The target was a ChbG/HpnK family deacetylase from Pseudomonadota.

Target sequence: MKLIICADDFAQSPSIDAAIVRLIENNRLTAASCMVNSPHWASSAKLLTSDIRDKAHIGLHLDFTLFGYRYPHGILTLLSLLRCLPKASIQNSIEHQLNQFEVALGTQPDYVDGHQHVHQLPQIRQVLLAVLKQRYHHQLPWIRIAKPNDESGIKGRIIKMLGASALEREAKQLGFKCSNVLLGVYNFSGDVQDYKKRLIDWATQAKHSVGTSVLMCHPAVAAAEGYINDPIYPARVNEFSVLNSDAFATIFNDVKIVREP

Starting minibinder: MEELKEQVREEIERLENSGDLSSKSTRNFIAFLKSTLRSLERLETDDEEEIAGLTTVITQMIDGFRKTGVFTAESFSEAFKSHGGEDIYFY

Folding the sequences together gives this model.
């Protein structure tokens, strides 16, 4: 029963970066994906030292909605489903994000996922896979499939409905390795004890899952600036607290934590 | 798909017959729905997940406009989050 524990949103802020680096150093995470359009990216990338990269896979967190050349999420989703996105602009943005990743880190991404799971959307997924195949055919990055199970509730069903099966099928047909079940879907409510309970449930689901599951998390250290314009920031601090605690080993003792599918 | 197209047609008619047509937001939303319908009519998919996703997004958009009377990129994104039943849908 294999599990990747992946932190999203690296480079979004210094307090997020600090949490991710510390969790990797403490062997709590095996993957982190980066928002390379962030104004913090150049400085954040310096934190991803060879020691960090020996412990965790570093991916591109494909972004069309938060930084840079952005869309409102609902508009992006509708236009993609209607096949009304400008394909050349999507390709240029994907190429730019991959270029920014390589310039700062000196290598290709180990894997690709998407902020708000946008990498699964129609038009975007096809352009993404074509670009990745052209650039990296000698060693393809793995693809995170955001395929929540039924226990993730209505939010999980919506995420899955917006392209998960199609991305998985199309990526595998092109030779990409893919993750399996996405864990870590919740509404970001509750305190430290609620998050600990969720982790126990997700670890149990990972134990009984086929293939390699991904548990996504969104940690940050506590900092005053974090509460400005980050609606999930209190949840980020709770996630860091539990993931960095002594409870981690007990929670995940029955799963094999790996870096890749 | 034919059910979704009919849902959109019905909302266009409802807004044209009983909406506040002096409102620029209402006129813009009607135009947006008409453009969406044209795109649906040209779309050739029988993928049940895609049709369910389209239905979810379009229903959230219609419900959001009915509640607020405001059509902007921000209001659409807020309606999409609310209708999904959670405050933070896609982090």
């Amino acid at each position: 029963m294999k599990l990747i524990i992946c932190a999203d949103d690296f480079a979004q802020s210094p307090s997020i970066d600090a949490a991710i680096v510390r969790l990797i150093e403490n062997n709590r995470l095996t993957a982190a994906s980066c928002m390379v359009n962030s104004p913090h990216w150049a400085s954040s990338a310096k934190l991803l030292t060879s020691d960090i990269r020996d412990k965790a896979h570093i991916g591109l967190h494909l972004d069309f909605t938060l930084f840079g050349y952005r869309y409102p999420h609902g508009i992006l989703t509708l236009l993609s489903l209607l096949r009304c996105l400008p394909k050349a602009s999507i390709q240029n943005s994907i190429e730019h994000q991959l270029n920014q990743f390589e310039v700062a880190l000196g290598t290709q991404p180990d894997y690709v996922d998407g902020h708000q799971h946008v990498h699964q959307l129609p038009q975007i997924r096809q352009v993404l896979l074509a670009v990745l195949k052209q650039r990296y055919h000698h060693q393809l990055p793995w693809i995170r499939i955001a395929k929540p199970n039924d226990e993730s509730g209505i939010k999980g069903r919506i995420i899955k409905m917006l392209g998960a099966s199609a991305l998985e099928r199309e990526a595998k047909q092109l030779g990409f390795k893919c993750s399996n079940v996405l864990l870590g879907v919740y509404n970001f409510s509750g305190d430290v004890q609620d998050y600990k309970k969720r982790l126990i449930d997700w670890a149990t689901q990972a134990k009984h899952s086929v293939g390699t599951s991904v548990l996504m998390c969104h940690p940050a250290v506590a900092a005053a600036e974090g509460y400005i314009n980050d609606p999930i920031y209190p949840a980020r601090v709770n996630e860091f607290s539990v993931l960095n605690s002594d409870a981690f080993a007990t929670i995940f003792n029955d799963v094999k934590i790996v870096r890749e599918p | 798909m034919e059910e979704l197209k009919e849902q959109v047609r019905e909302e266009i008619e409802r807004l044209e017959n009983s909406g506040d047509l002096s409102s620029k937001s209402t006129r813009n939303f009607i135009a947006f729905l008409k453009s969406t319908l044209r795109s649906l009519e040209r779309l050739e998919t029988d993928d049940e997940e895609e049709i369910a996703g389209l239905t979810t997004v379009i229903t959230q958009m219609i419900d959001g406009f009915r509640k607020t009377g405001v059509f902007t990129a921000e209001s659409f994104s807020e309606a999409f989050k609310s209708h999904g039943g959670e405050d933070i849908y896609f982090y």

All structures and binding changes here were computed from predicted interfaces, and none was measured.

The first candidate, combining Leu40Phe, Glu49His and Ser77Gln, was predicted to bind far worse than the start. Binder Leu40 had rested against target Leu82, while Glu49 and Ser77 only grazed the target, the latter at its Pro72, His73 and Gly74. The variant could not be placed reliably, so no single replacement could be blamed. The start remained the working design.

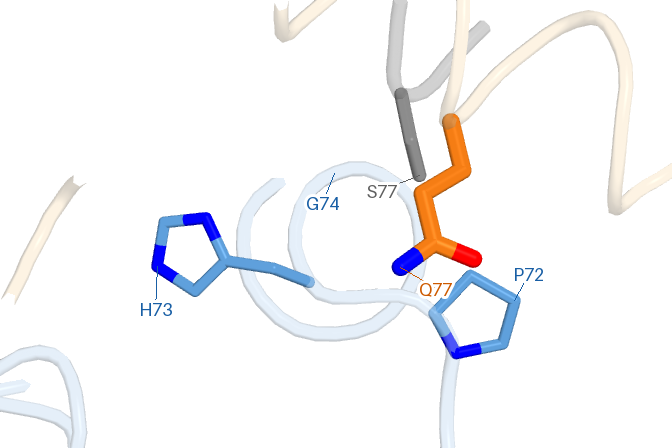
Ser77Gln beside target Pro72, His73 and Gly74, with the old side chain gray, the new one orange and target residues blue. The close-ups each come from a single predicted structure, whose polar contacts are dashed; the text goes by what most predictions agree on, which may be fewer bonds.

With Thr36Val, Glu49Tyr and Glu50Ile, predicted binding was greatly diminished. Binder Thr36 and Glu49 had made only marginal contact, but Glu50 had formed a salt bridge with target Arg83, which isoleucine cannot do. That loss was a plausible cause, although the changes came together and yielded no trustworthy complex.

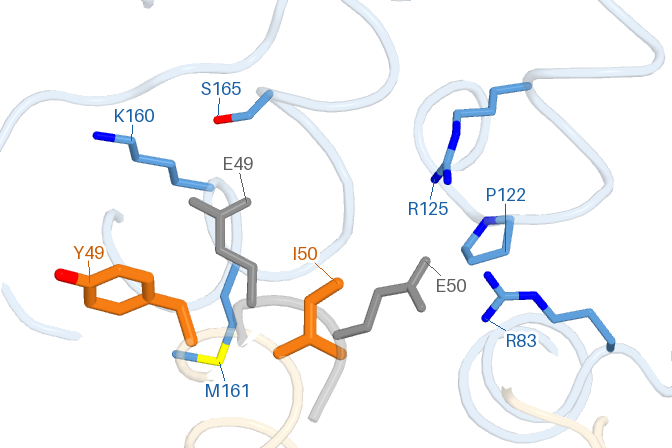
Glu50Ile and Glu49Tyr laid onto the earlier design's pose, near target Arg83, Arg125, Lys160 and Met161.

The Gly53Arg candidate was dropped, as its modelled binding was much weaker. Gly53, in the binder's third helix, had lain just within reach of target Leu81, Met161 and Leu162. The arginine variant's placement was uncertain, but a long, charged side chain probably could not fit where glycine had let the helix approach this hydrophobic surface.

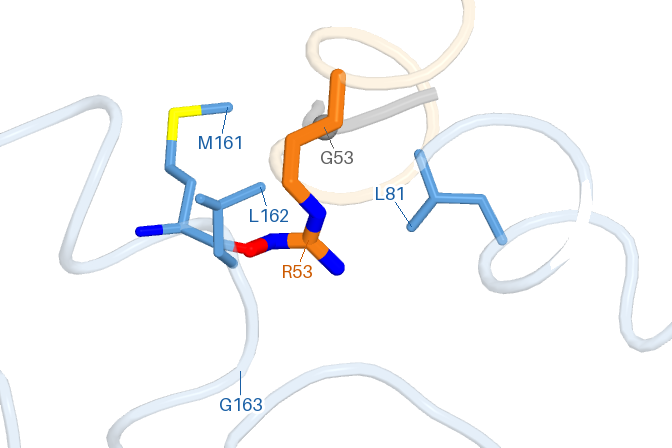
Gly53Arg with target Leu81, Met161, Leu162 and Gly163.

Once Glu50Arg, Gly84Ser and Glu86Asp were made, the binder was expected to grip far more loosely than the working design. Binder loop residues Gly84 and Glu86 had offered little contact, whereas reversing the charge at position 50 would set an arginine against target Arg83. Repulsion was a reasonable inference, though there was no dependable structure to check it against.

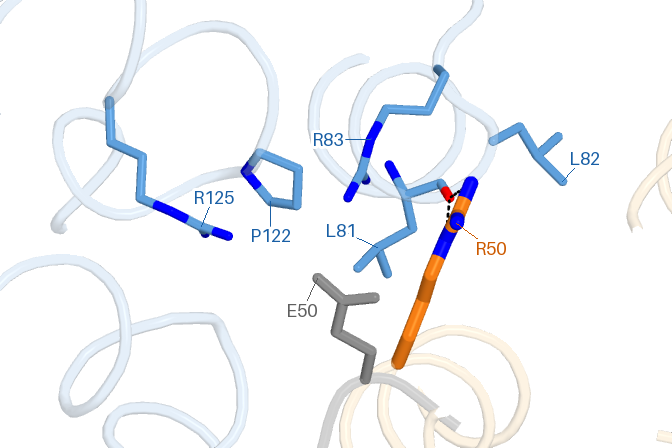
Glu50Arg with target Leu81, Leu82, Arg83, Pro122 and Arg125.

The Tyr89Asn candidate was predicted to bind about as well as the working design and was not kept. The tyrosine, in the binder's tail, had packed against target His73 and Ile158. Asparagine met target Phe188 instead, and the backbone hydrogen bond to target Lys155 survived. Binder Thr36 also gained contact with target Leu82, and binder Phe80 with target His73 and Thr77, perhaps offsetting the missing ring.

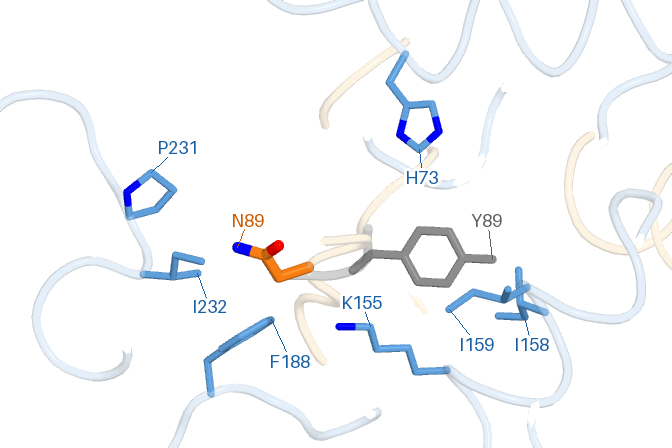
Tyr89Asn among target His73, Lys155, Ile158 and Phe188.

With Leu54His, computed binding fell sharply. Leu54, on the binder's third helix, had nestled against target Leu81 and Leu82, and no convincing complex emerged without it. Since this replacement stood alone, the loss belonged to it. A polar imidazole was probably a poor partner for those aliphatic side chains.

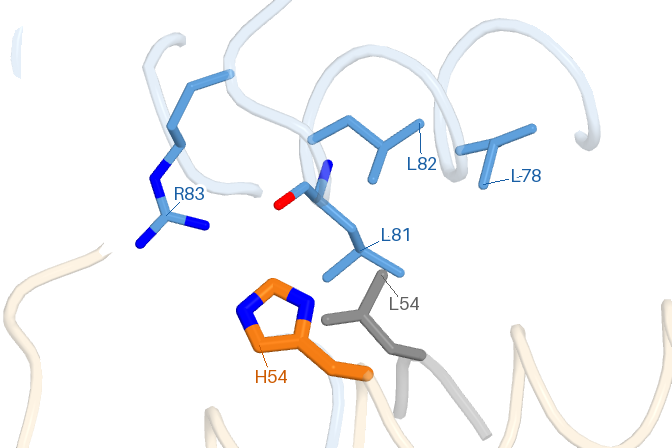
Leu54His beside target Leu78, Leu81, Leu82 and Arg83.

Ile58Trp was set aside, with far weaker predicted binding. Both the old and new binder side chains touched target Leu78, and binder Phe80 gained contact with target His73 and Thr77, so the contacts did not explain the decline. The indole may simply have been too bulky there.

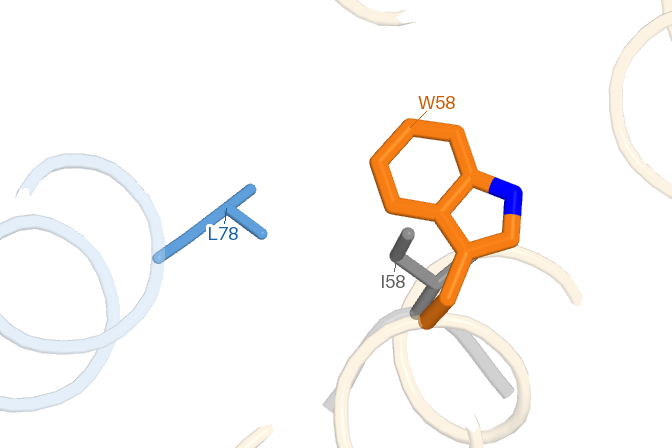
Ile58Trp next to target Leu78.

After Leu54Phe, Ser77Leu and Tyr91Trp, the modelled grip was much looser than the working design's. Binder Leu54 had covered target Leu81 and Leu82, while the terminal Tyr91 had lain against target His115, Phe188, Pro231 and Ile232, with a backbone hydrogen bond to target His218. Every replacement added bulk, so crowding was possible, but the structure was too uncertain to show where.

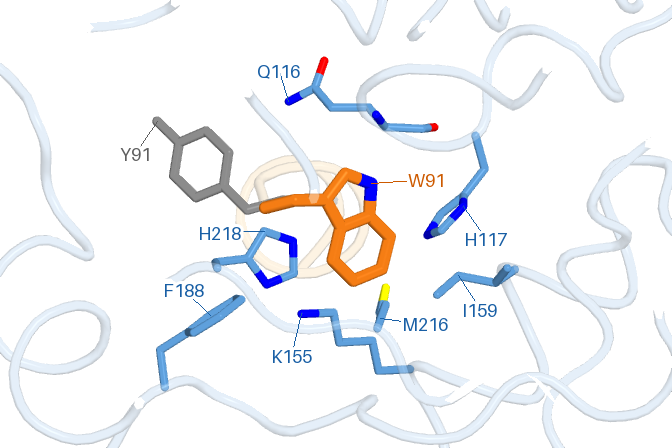
Tyr91Trp among target Gln116, His117, Phe188, Met216 and His218.

The Val57Phe candidate bound about as well as the working design in the prediction and was not carried forward. Binder Val57 had touched target Leu78, whereas the ring reached target Thr77, Leu81, Ile158 and Leu162. Binder Phe80 and His83 also gained contacts, but binder Met61 lost target Leu78. There seemed to be room for an aromatic group, though the broader packing brought no net benefit.

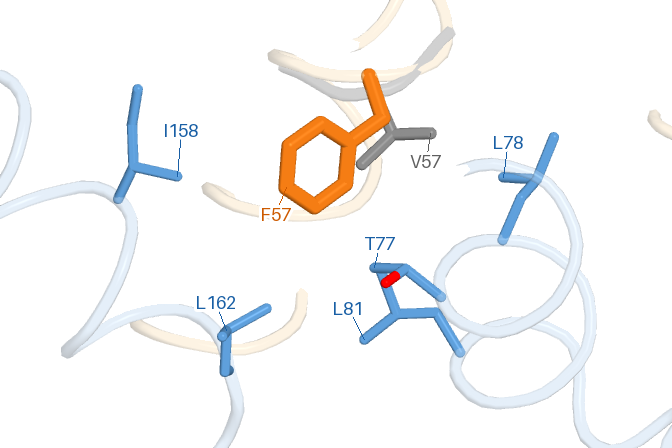
Val57Phe with target Thr77, Leu78, Leu81, Ile158 and Leu162.

With Phe32Ile, Glu50Ala and Phe76Arg, predicted binding was severely diminished. Binder Phe32 had leaned on target Leu78, and binder Phe76 on target Gly74 and Ile75. The candidate removed both rings along with the acid that paired with target Arg83. Any of these losses could have mattered, and no reliable arrangement emerged to separate them.

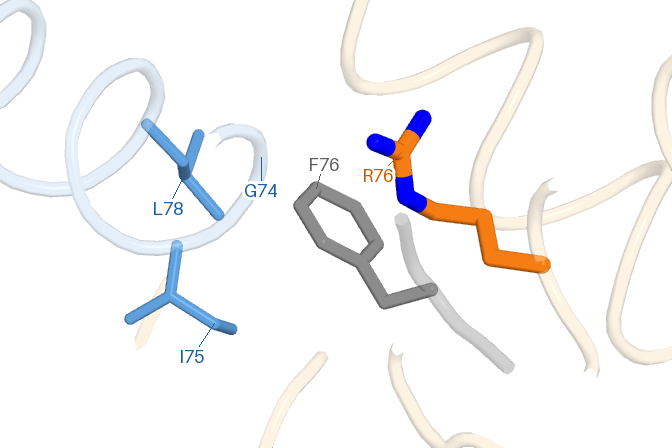
Phe76Arg laid onto the earlier design's pose, beside target Gly74, Ile75 and Leu78.

The candidate carrying Leu40Phe, Tyr89Phe and Tyr91Glu was discarded, its computed binding far worse. Its position on the target was unresolved. Binder position 89 had already tolerated asparagine, so suspicion fell more on the larger residue facing target Leu82, or on the carboxylate replacing a ring beside target Phe188, Pro231 and Ile232. Neither was tested alone.

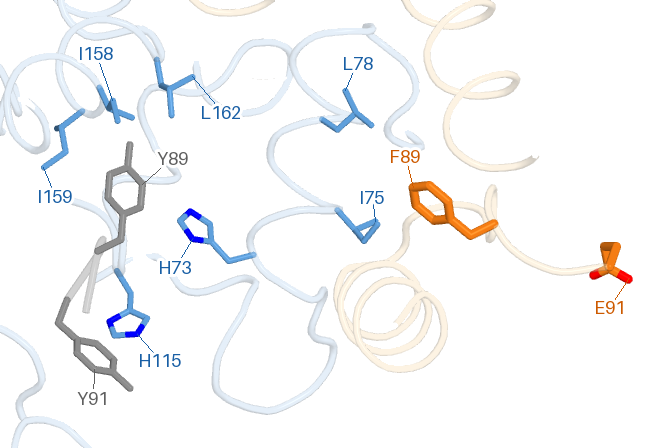
Tyr91Glu and Tyr89Phe laid onto the earlier design's pose, with target His73, His115, Ile158 and Ile159.

Once Ser39Val was made, the binder was expected to hold the target more loosely than the working design did. Ser39, in the binder's second helix, had touched target Leu82, and valine kept that contact while adding target Cys84. The contacts therefore did not account for the loss, though a beta-branched side chain may have sat awkwardly in this helix.

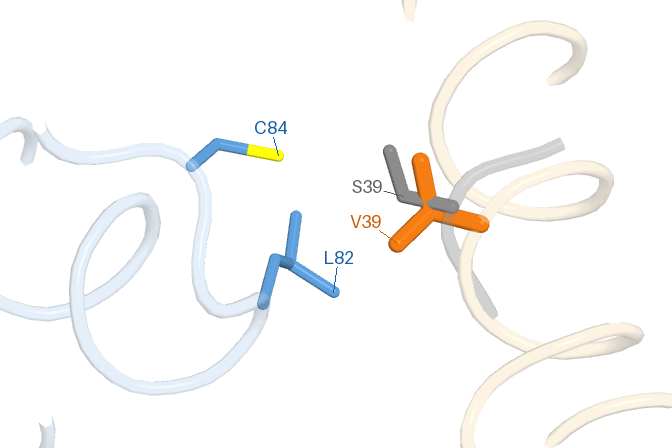
Ser39Val beside target Leu82 and Cys84.

The Asp87Lys candidate was predicted to bind far better and became the working design. Asp87, in the binder's tail, had made no lasting contact, whereas Lys87 formed a backbone hydrogen bond with target Asn187. Binder Glu49 settled against target Lys160 and binder Phe80 against target His73 and Thr77, while binder Met61 left target Leu78. The same Phe80 contacts had appeared in candidates that gained nothing, so they were unlikely to be the explanation. The lysine formed no salt bridge with the target, and the charge reversal may instead have helped the tail settle.

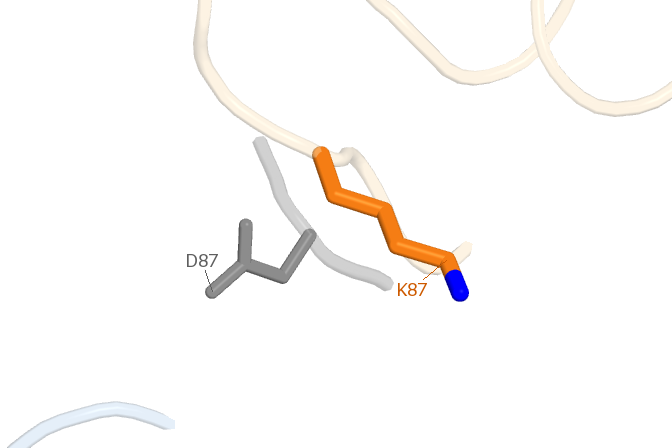
Asp87Lys, with no target residue near enough to be drawn.

With Glu49Asp, Ala73Tyr and Phe76Ile added to that design, predicted binding was enhanced, and all three were kept. Binder Asp49 retained target Met161 but gave up the glutamate's packing against target Lys160 and its hydrogen bond to target Ser165. On the binder's fourth helix, Tyr73 packed against target Ile75, which alanine had only skimmed. Binder Ile76 merely brushed that residue, where phenylalanine had engaged both it and target Leu78. Elsewhere, binder Glu50 gained a salt bridge to target Arg125, binder Met61 regained target Leu78 and binder Ser77 met target Pro72, while binder Phe80 lost target Thr77. This suggested a reseating of the helices, for which no one replacement could take credit.

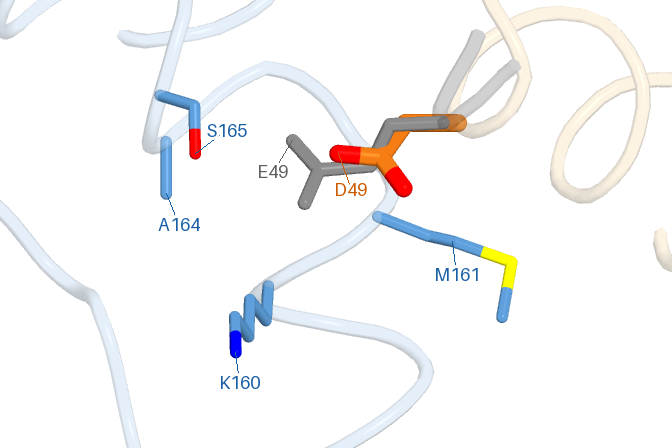
Glu49Asp with target Lys160, Met161, Ala164 and Ser165.

That candidate was the best overall, carrying Glu49Asp, Ala73Tyr, Phe76Ile and Asp87Lys. Its interface was confidently modelled, and it was predicted to bind far better than the start.

Final sequence: MEELKEQVREEIERLENSGDLSSKSTRNFIAFLKSTLRSLERLETDDEDEIAGLTTVITQMIDGFRKTGVFTYESISEAFKSHGGEKIYFY

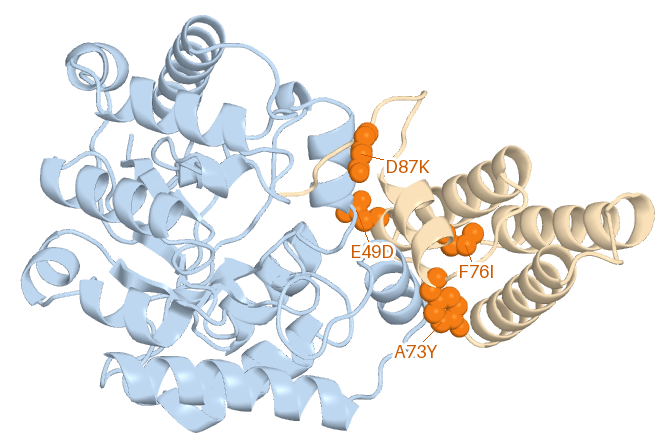
The whole final complex, with the target pale blue, the binder pale orange and side chains that differ from the start as orange spheres.

The predictions favored a hydrophobic binder face over target Leu78, Leu81 and Leu82, supplied by Phe32, Leu40, Leu54, Val57, Ile58 and Met61. Beside it they appeared to favor an acid at binder position 50, paired with target Arg83 and Arg125. Every candidate lacking it fared far worse, though each carried other changes. On the fourth helix, the favored design set binder Tyr73 against target Ile75 and binder Phe80 against target His73, Gly74 and Ile158, while the small, polar binder Ser77 hydrogen-bonded to the target backbone at His73 and Gly74.

In the binder's tail, the predictions favored lysine over aspartate at 87, with backbone hydrogen bonds from the tail to target Lys155 and Asn187. Aromatic residues at binder positions 89 to 91 covered target His73, His115, Phe188 and Ile232, although the ring at 89 had been dispensable in the starting design. The binder replacements to avoid, each unfavorable on its own in the predictions, were arginine at 53, histidine at 54, tryptophan at 58 and, less severely, valine at 39.